# Mutating an antibody against a hemerythrin-like domain

The target is a bacterial hemerythrin-like domain-containing protein. The binder, an antibody Fv, meets a helical surface where charged side chains surround a few hydrophobic and aromatic ones.

Target sequence: MPLITWGPQILVGIEIVDRQHKRLVDLINELHEAMQENRSAEVLGHTFRELVDYTHTHFRTEENLLQKHGYENYAQHRKEHYIFTDQIEIYRDRFEAGALSVTQLLMEYLRGWLVTHITSSDRAYVPTLRAAGIN

Starting design: VH: QVQLQQSGPELVKPGASVKISCKASGYTFTDYYMSWVKQRPGEGPEWIGRILPSDGITSSTGKFKDKATLTADKSSNTAYIHLSSLTSEDSAVYFCARSSLSIGFGYWGQGTTLTVSS VL: DIQMTQSPASLSASVGEAVTITCRLSENGPVYIAWYQQKQGKSPQLLVYRDDILAEGVPSRFSGSGSGTQFSLKINSLQPEDFGTYYCQHSRHKPSTFGGGTKLEIK

Backbone model:
Amino acid sequence: MPLITWGPQILVGIEIVDRQHKRLVDLINELHEAMQENRSAEVLGHTFRELVDYTHTHFRTEENLLQKHGYENYAQHRKEHYIFTDQIEIYRDRFEAGALSVTQLLMEYLRGWLVTHITSSDRAYVPTLRAAGIN
Amino acid sequence: QVQLQQSGPELVKPGASVKISCKASGYTFTDYYMSWVKQRPGEGPEWIGRILPSDGITSSTGKFKDKATLTADKSSNTAYIHLSSLTSEDSAVYFCARSSLSIGFGYWGQGTTLTVSS
Amino acid sequence: DIQMTQSPASLSASVGEAVTITCRLSENGPVYIAWYQQKQGKSPQLLVYRDDILAEGVPSRFSGSGSGTQFSLKINSLQPEDFGTYYCQHSRHKPSTFGGGTKLEIK
């Protein structure tokens, strides 16, 4: 069983956003599987770095869309993004220094944050993007 | 209120070492990186490196790898930079700054002037 | 490593004018841009972070903008207290580097 089951409950209904959310879910599930299989610290570190880098890519895509199309709560949405990205960058630095273990608690944090952000904050901007013709 | 209080000015001879302190208050010391910045007269700031006080993990530029050692004492909420084998090129103001990867350097110490003179 | 080229190196303007300071990155990368003001003999003070967010207490006449490899700080309606030196900085990518600075003088 993957840590996050991809399905309709996570879709927001914007094609590029849903595609990128799927990629994030896949990276989180890959990291969780590697942890449960006791893969090497090198494999875990590589997978975590990919997750961190794609998180930044995805957030830039959202922020550009929201700014371009005048989303009313753009500043608040960006604030959620930079709070999360600051924390996962700290985790990446610790991991690169050999000071971080991938734990079930970390994996539950990543799942909880992503699912809540998608189903709450991301869904809130959908009407704005659809009014601008983004589907 | 966040405050970073640095130790006083230092006048030292070439070849000596010096340790500059930065005492933090008004926030949870272990939650943020502390960065160190060098600024020579008439020049812009130059980032030396940073330390995460919770576990002592540091990173620095290659230029400063053998010149500067960053440490932190969690019990006194104090970060340190140790500068060794001093030359006149090390004469500068040294700042500590609380730093974040995405927010920049929001709080700075008052600076510590280091003068290396024969 | 990502280098920053800041322009102009110096700038003279009158109170009430608008000025724009620019930083250009040597390459596109996943960075965040901050802007600082430094008065002579003082530590730098954060004005803008994460490209366009004003730091607490910074007057709204300051604004940041940009994307990709080019970023700007704009000061609308310049005030006498705005003279000093301004620096851009990138973060997230190591090593973090500062721009060369822009000295702003009041005519």

All structures and binding effects here are computed, and only experiment could confirm them. Numbering runs sequentially along each chain, following no antibody scheme. Each trial is compared with the working design, the best so far, which is initially the starting design.

## The heavy-chain loops

Heavy-chain D55, in CDR-H2, forms a salt bridge with target R94. Is D55N predicted to be the better binder?

No, it is predicted to be far worse and is dropped. The model finds no reliable placement for it. Asparagine keeps the shape of aspartate but loses the charge, which suggests that the charge matters.

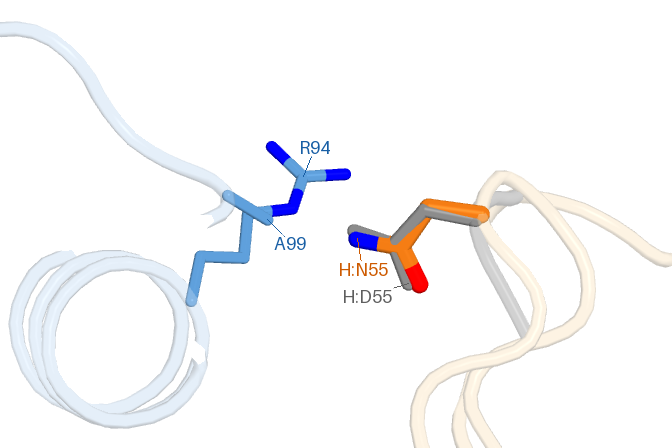
Heavy-chain D55N is laid onto the earlier pose near target R94 and A99, with the old side chain gray, the new one orange and target residues blue. In every panel, a dashed line is a polar contact in that particular model; a bond that most other predictions lack is treated as absent in the text.

Heavy-chain L101, in CDR-H3, rests against target E89, and its backbone hydrogen-bonds to D86. How does L101S compare?

It probably matches the working design, so leucine stays. Serine only grazes D86 and E89, suggesting that leucine's bulk adds little at this stage.

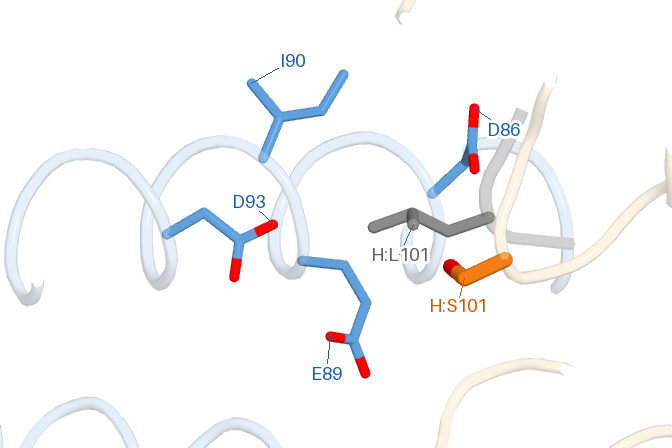
Heavy-chain L101S is shown with target D86, E89, I90 and D93.

Heavy-chain L52, in CDR-H2, lies against target I90. True or false: L52I would cost some predicted binding.

False; predicted binding is about the same, and leucine is kept. Isoleucine brushes I90, D93 and R94, so rebranching a hydrophobic side chain of this size seems to matter little.

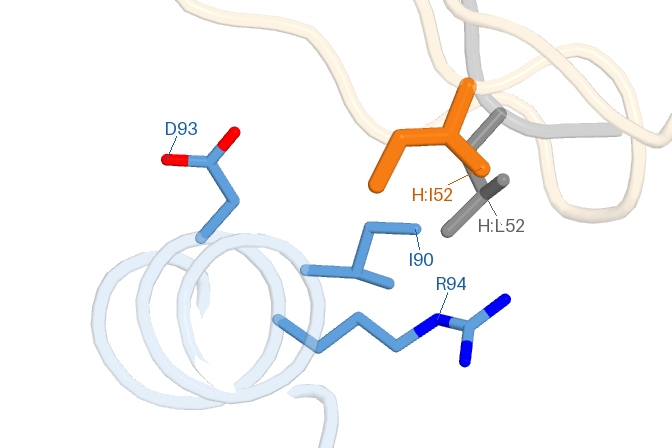
Heavy-chain L52I is shown with target I90, D93 and R94.

## The loops of both chains

Light-chain Y32, in CDR-L1, hydrogen-bonds to target H56 and leans on H56 and R60. Light-chain R92, in CDR-L3, also contacts and hydrogen-bonds to H56, forms salt bridges with D53 and E89, and lies near the target's own R92. A colleague expects light-chain Y32F/R92E to bind more poorly. Does the prediction agree?

Yes, it is far worse and is discarded. Its position on the target is uncertain. Glutamate could repel D53 and E89, and phenylalanine lacks the hydroxyl, but these effects cannot be separated.

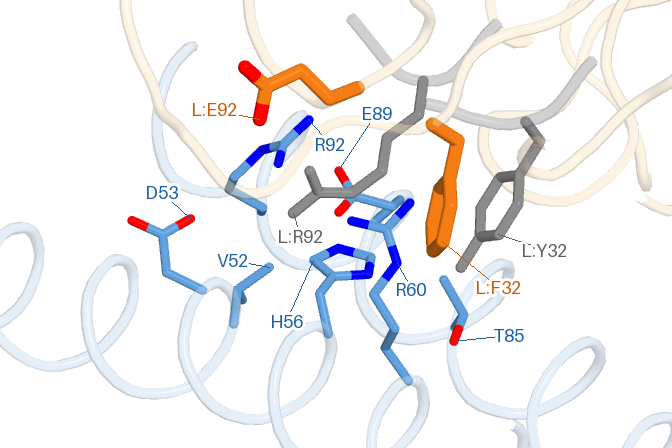
Light-chain Y32F/R92E is shown with target residues including D53, H56, R60 and E89.

Heavy-chain D55 still pairs with target R94. Is D55T predicted to bind better?

No, it is predicted to be far worse, so aspartate remains. No dependable complex emerges. A neutral hydroxyl apparently cannot replace the carboxylate.

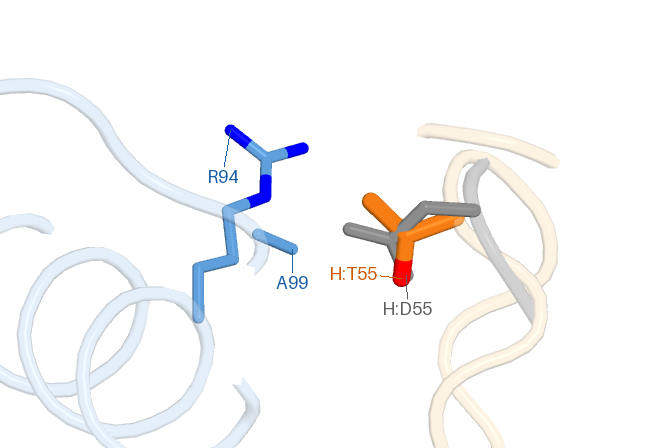
Heavy-chain D55T is laid onto the earlier pose near target R94 and A99.

Heavy-chain S102, in CDR-H3, grazes target Y82 and D86, while light-chain Y32 engages H56 and R60. What is the effect of heavy-chain S102H with light-chain Y32S?

The pair probably underperforms the working design and is set aside. The model cannot place it securely. Either losing the tyrosine ring or crowding CDR-H3 with histidine could be responsible.

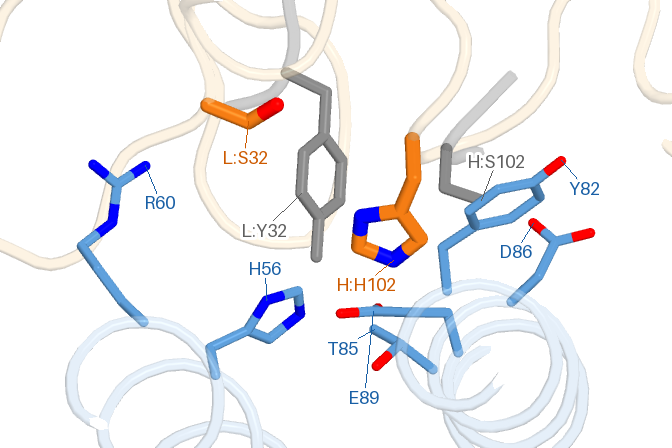
Heavy-chain S102H and light-chain Y32S are shown with target residues including H56, R60, Y82 and D86.

True or false: heavy-chain D55S, which puts serine in place of the partner of target R94, would weaken predicted binding.

True; it scores worse, though less severely than asparagine or threonine, and is dropped. Its placement is again unreliable. All three neutral replacements point to a need for negative charge here.

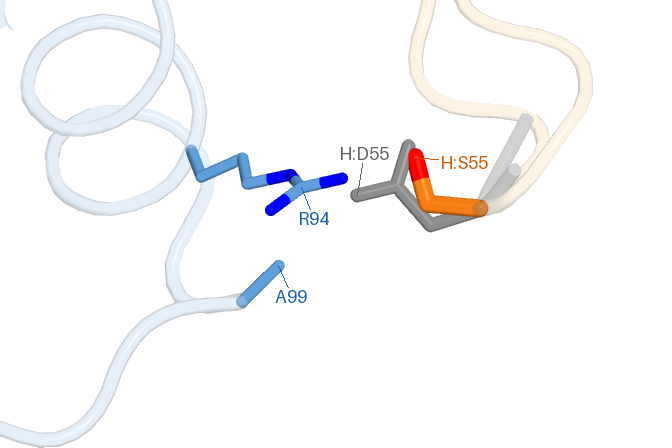
Heavy-chain D55S is laid onto the earlier pose near target R94 and A99.

Heavy-chain L52 touches target I90, and light-chain D51, in CDR-L2, forms a salt bridge with R60. Is a colleague right to expect poorer binding from heavy-chain L52W with light-chain D51E?

No, predicted binding is far stronger, and this becomes the working design. Tryptophan covers both I90 and R94, while the glutamate has no consistent partner. Heavy-chain L101 gains contact with I90 and D93, and heavy-chain I103 with D86. Light-chain Y32 loses its H56 hydrogen bond and R60 contact, and light-chain R50 its E63 salt bridge. The broad ring is a plausible cause, but neither mutation is tested alone.

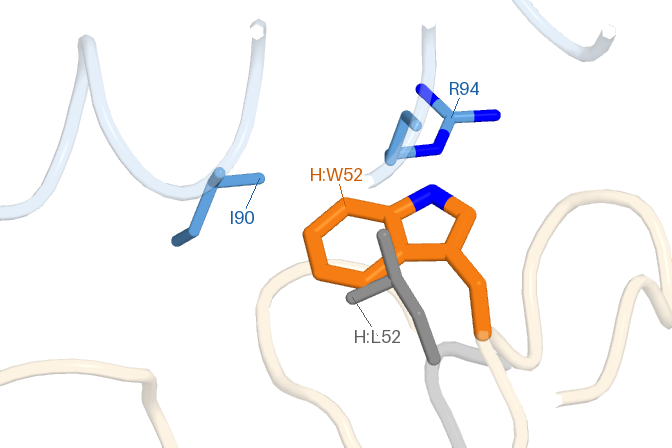
Heavy-chain L52W is shown with target I90 and R94.

Heavy-chain Y32, in CDR-H1, makes no lasting contact, and heavy-chain I103, in CDR-H3, rests on target D86. Is heavy-chain Y32N/I103R predicted to be better?

Yes, and both mutations are carried forward. Asparagine makes no lasting contact either, while arginine lies against D86, where positive charge may help. Heavy-chain I57 reaches A97, and light-chain Y32 and R50 hydrogen-bond to H56 and T85 respectively. Heavy-chain L101 leaves I90, and two CDR-H3 backbone bonds to D86 disappear. The gain cannot be assigned to one mutation.

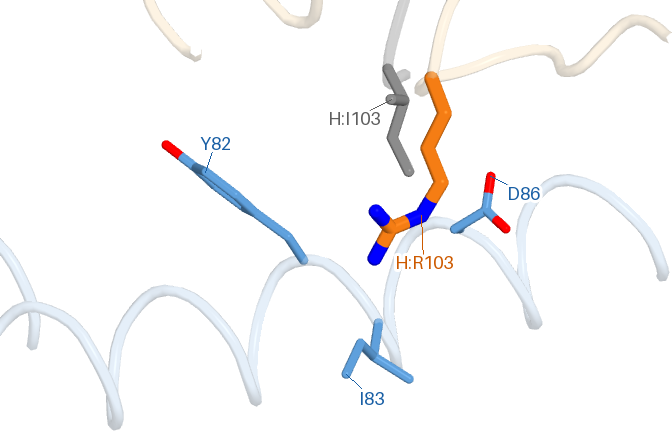
Heavy-chain I103R is shown with target Y82, I83 and D86.

Heavy-chain W52 spans target I90 and R94, and light-chain Y32 now touches and hydrogen-bonds to H56 and E89. How does heavy-chain W52L with light-chain Y32F fare?

It is predicted to fall far below the working design and is rejected. The binder shifts: leucine reaches only I90, and phenylalanine meets H56 and T85 without hydrogen bonds. Light-chain salt bridges to E63 and R60 return, but heavy-chain contacts with D86 and D93 are lost. The smaller side chain, the missing hydroxyl or both may be responsible.

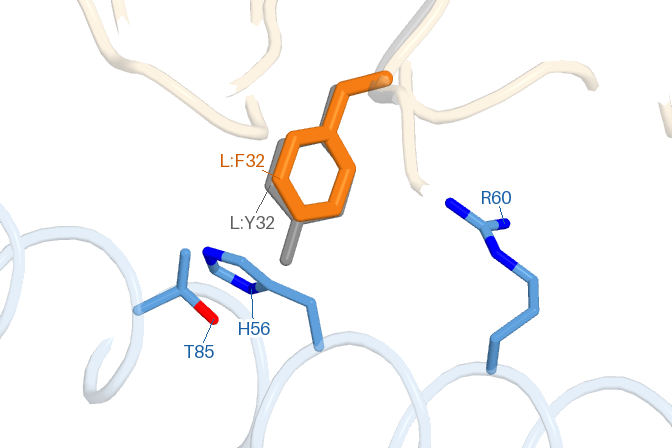
Light-chain Y32F is shown with target H56, R60 and T85, with the old binder laid onto the new pose.

## The CDR3 loops

Heavy-chain S102 hydrogen-bonds to target D86, and heavy-chain R103 lies against the same residue. True or false: S102N/R103V would cost predicted binding.

True; the computed loss is large, and the pair is dropped. Asparagine touches D86 but hydrogen-bonds to T85 instead, while valine scarcely reaches D86. Heavy-chain I57 also leaves A97. Losing both the hydrogen bond and the positive charge at D86 is a likely explanation.

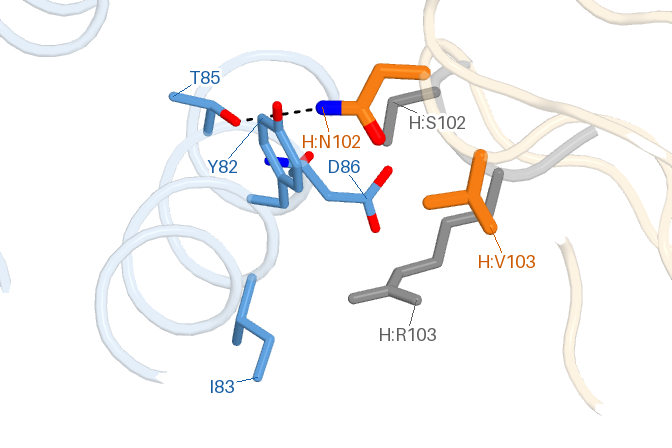
Heavy-chain S102N/R103V is shown with target Y82, I83, T85 and D86.

Light-chain P95, in CDR-L3, has no regular contact with the target. Would the prediction support a colleague who thinks P95L binds more poorly?

No, it is predicted to bind more strongly and joins the working design. Leucine has no regular contact either, but the binder moves. Heavy-chain R50 gains a salt bridge with E89 and heavy-chain D55 settles against R94, while some contacts with D86, D93 and A99 lapse. Removing proline's backbone constraint may let the loops reseat.

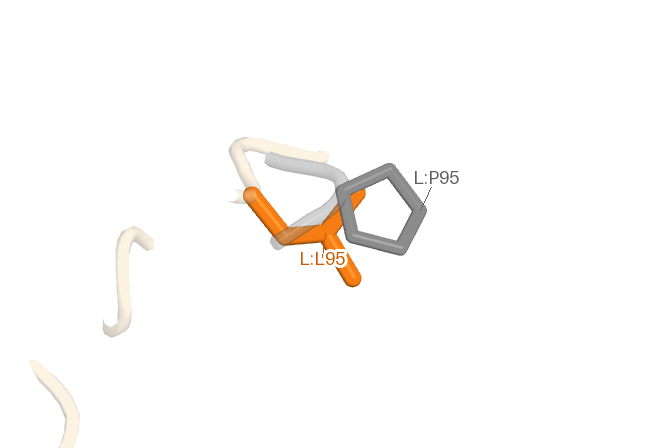
Light-chain P95L is shown with the old binder laid onto the new pose and no target residue close enough to draw.

Heavy-chain L101 rests against target E89. Is L101R predicted to be the better binder?

No, it is predicted to be far worse, so leucine stays. The model settles on no trustworthy arrangement, despite the nearby acids. Serine was tolerated in the starting design, so arginine's length or charge is a likelier problem than the loss of leucine.

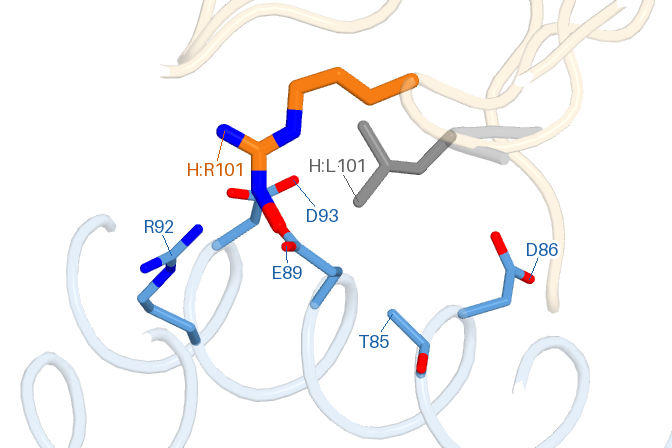
Heavy-chain L101R is shown with target T85, D86, E89, R92 and D93.

## CDR-L1 and CDR-L2

Light-chain Y32 hydrogen-bonds to target H56 and touches H56 and T85. Light-chain R50, in CDR-L2, forms a salt bridge with E63, makes a backbone hydrogen bond with R78 and leans on Y82, but sits near the like charges of R60 and R78. How does light-chain Y32S/R50S compare?

It probably underperforms by a wide margin and is discarded. No convincing placement is found. Two serines may leave too little surface against the target, though their separate effects are unknown.

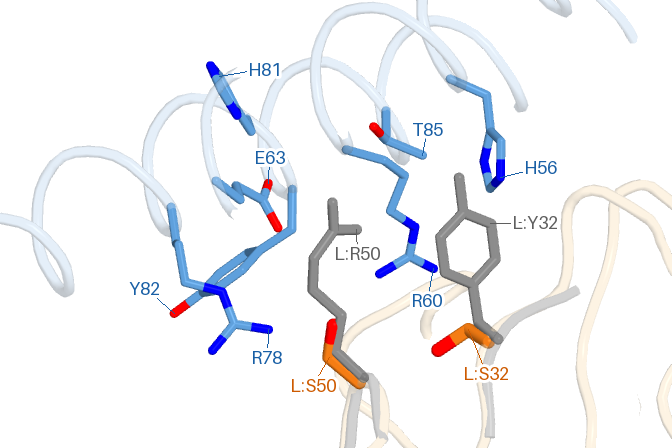
Light-chain Y32S/R50S is laid onto the earlier pose, with target residues including H56, R60, E63, R78 and Y82.

Light-chain R50 still pairs with target E63, flanked by R60 and R78. True or false: light-chain R50Y would cost predicted binding.

False; it gains predicted binding and is kept. Tyrosine nestles against R60, E63, R78 and Y82, hydrogen-bonds to E63 and retains the backbone bond with R78. It likely relieves charge repulsion while still filling the space and satisfying E63.

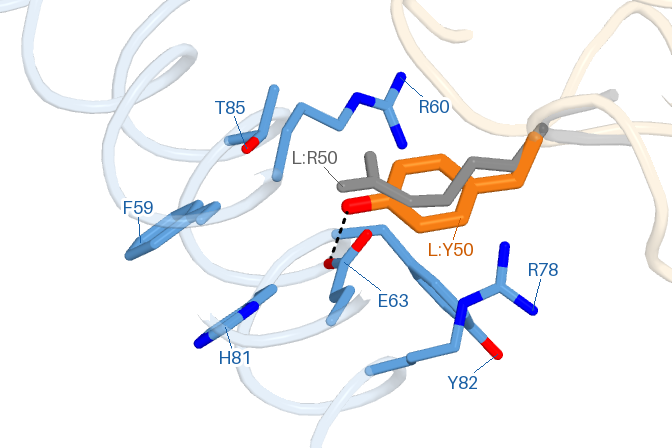
Light-chain R50Y is shown with target residues including R60, E63, R78 and Y82.

## What the target favors

The best design carries heavy-chain Y32N/L52W/I103R and light-chain R50Y/D51E/P95L. It is predicted to bind far better than the starting design, with a confidently modelled interface.

Final design: VH: QVQLQQSGPELVKPGASVKISCKASGYTFTDNYMSWVKQRPGEGPEWIGRIWPSDGITSSTGKFKDKATLTADKSSNTAYIHLSSLTSEDSAVYFCARSSLSRGFGYWGQGTTLTVSS VL: DIQMTQSPASLSASVGEAVTITCRLSENGPVYIAWYQQKQGKSPQLLVYYEDILAEGVPSRFSGSGSGTQFSLKINSLQPEDFGTYYCQHSRHKLSTFGGGTKLEIK

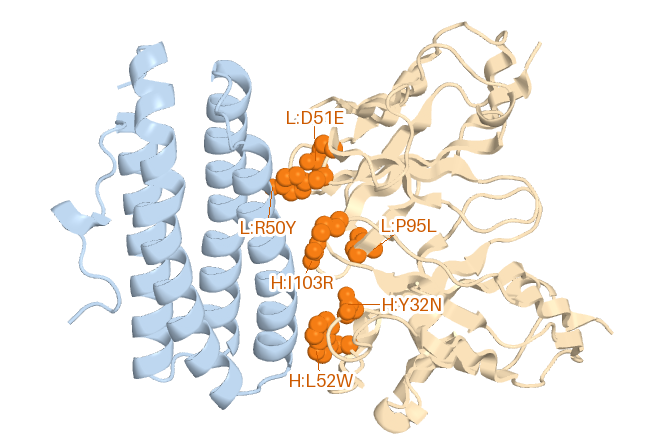
The final complex has the target in pale blue, the binder in pale orange and side chains that differ from the start as orange spheres.

Single mutations give the clearest guidance. The predictions favor an acid at heavy-chain 55 facing target R94, tyrosine at light-chain 50 between target R60 and R78, and leucine over proline at light-chain 95.

Paired mutations suggest, less firmly, a broad ring at heavy-chain 52 over target I90 and R94, serine and arginine at heavy-chain 102 and 103 beside D86, and tyrosine at light-chain 32 against H56. Complementary charges complete the modelled interface: heavy-chain R50 meets E89 and D93, while light-chain E51, D52 and K94 meet R60, R78 and E96 respectively.

The predictions argue against neutralizing heavy-chain D55, placing arginine at heavy-chain 101 and, more tentatively, replacing light-chain Y32 or putting an acid at light-chain 92.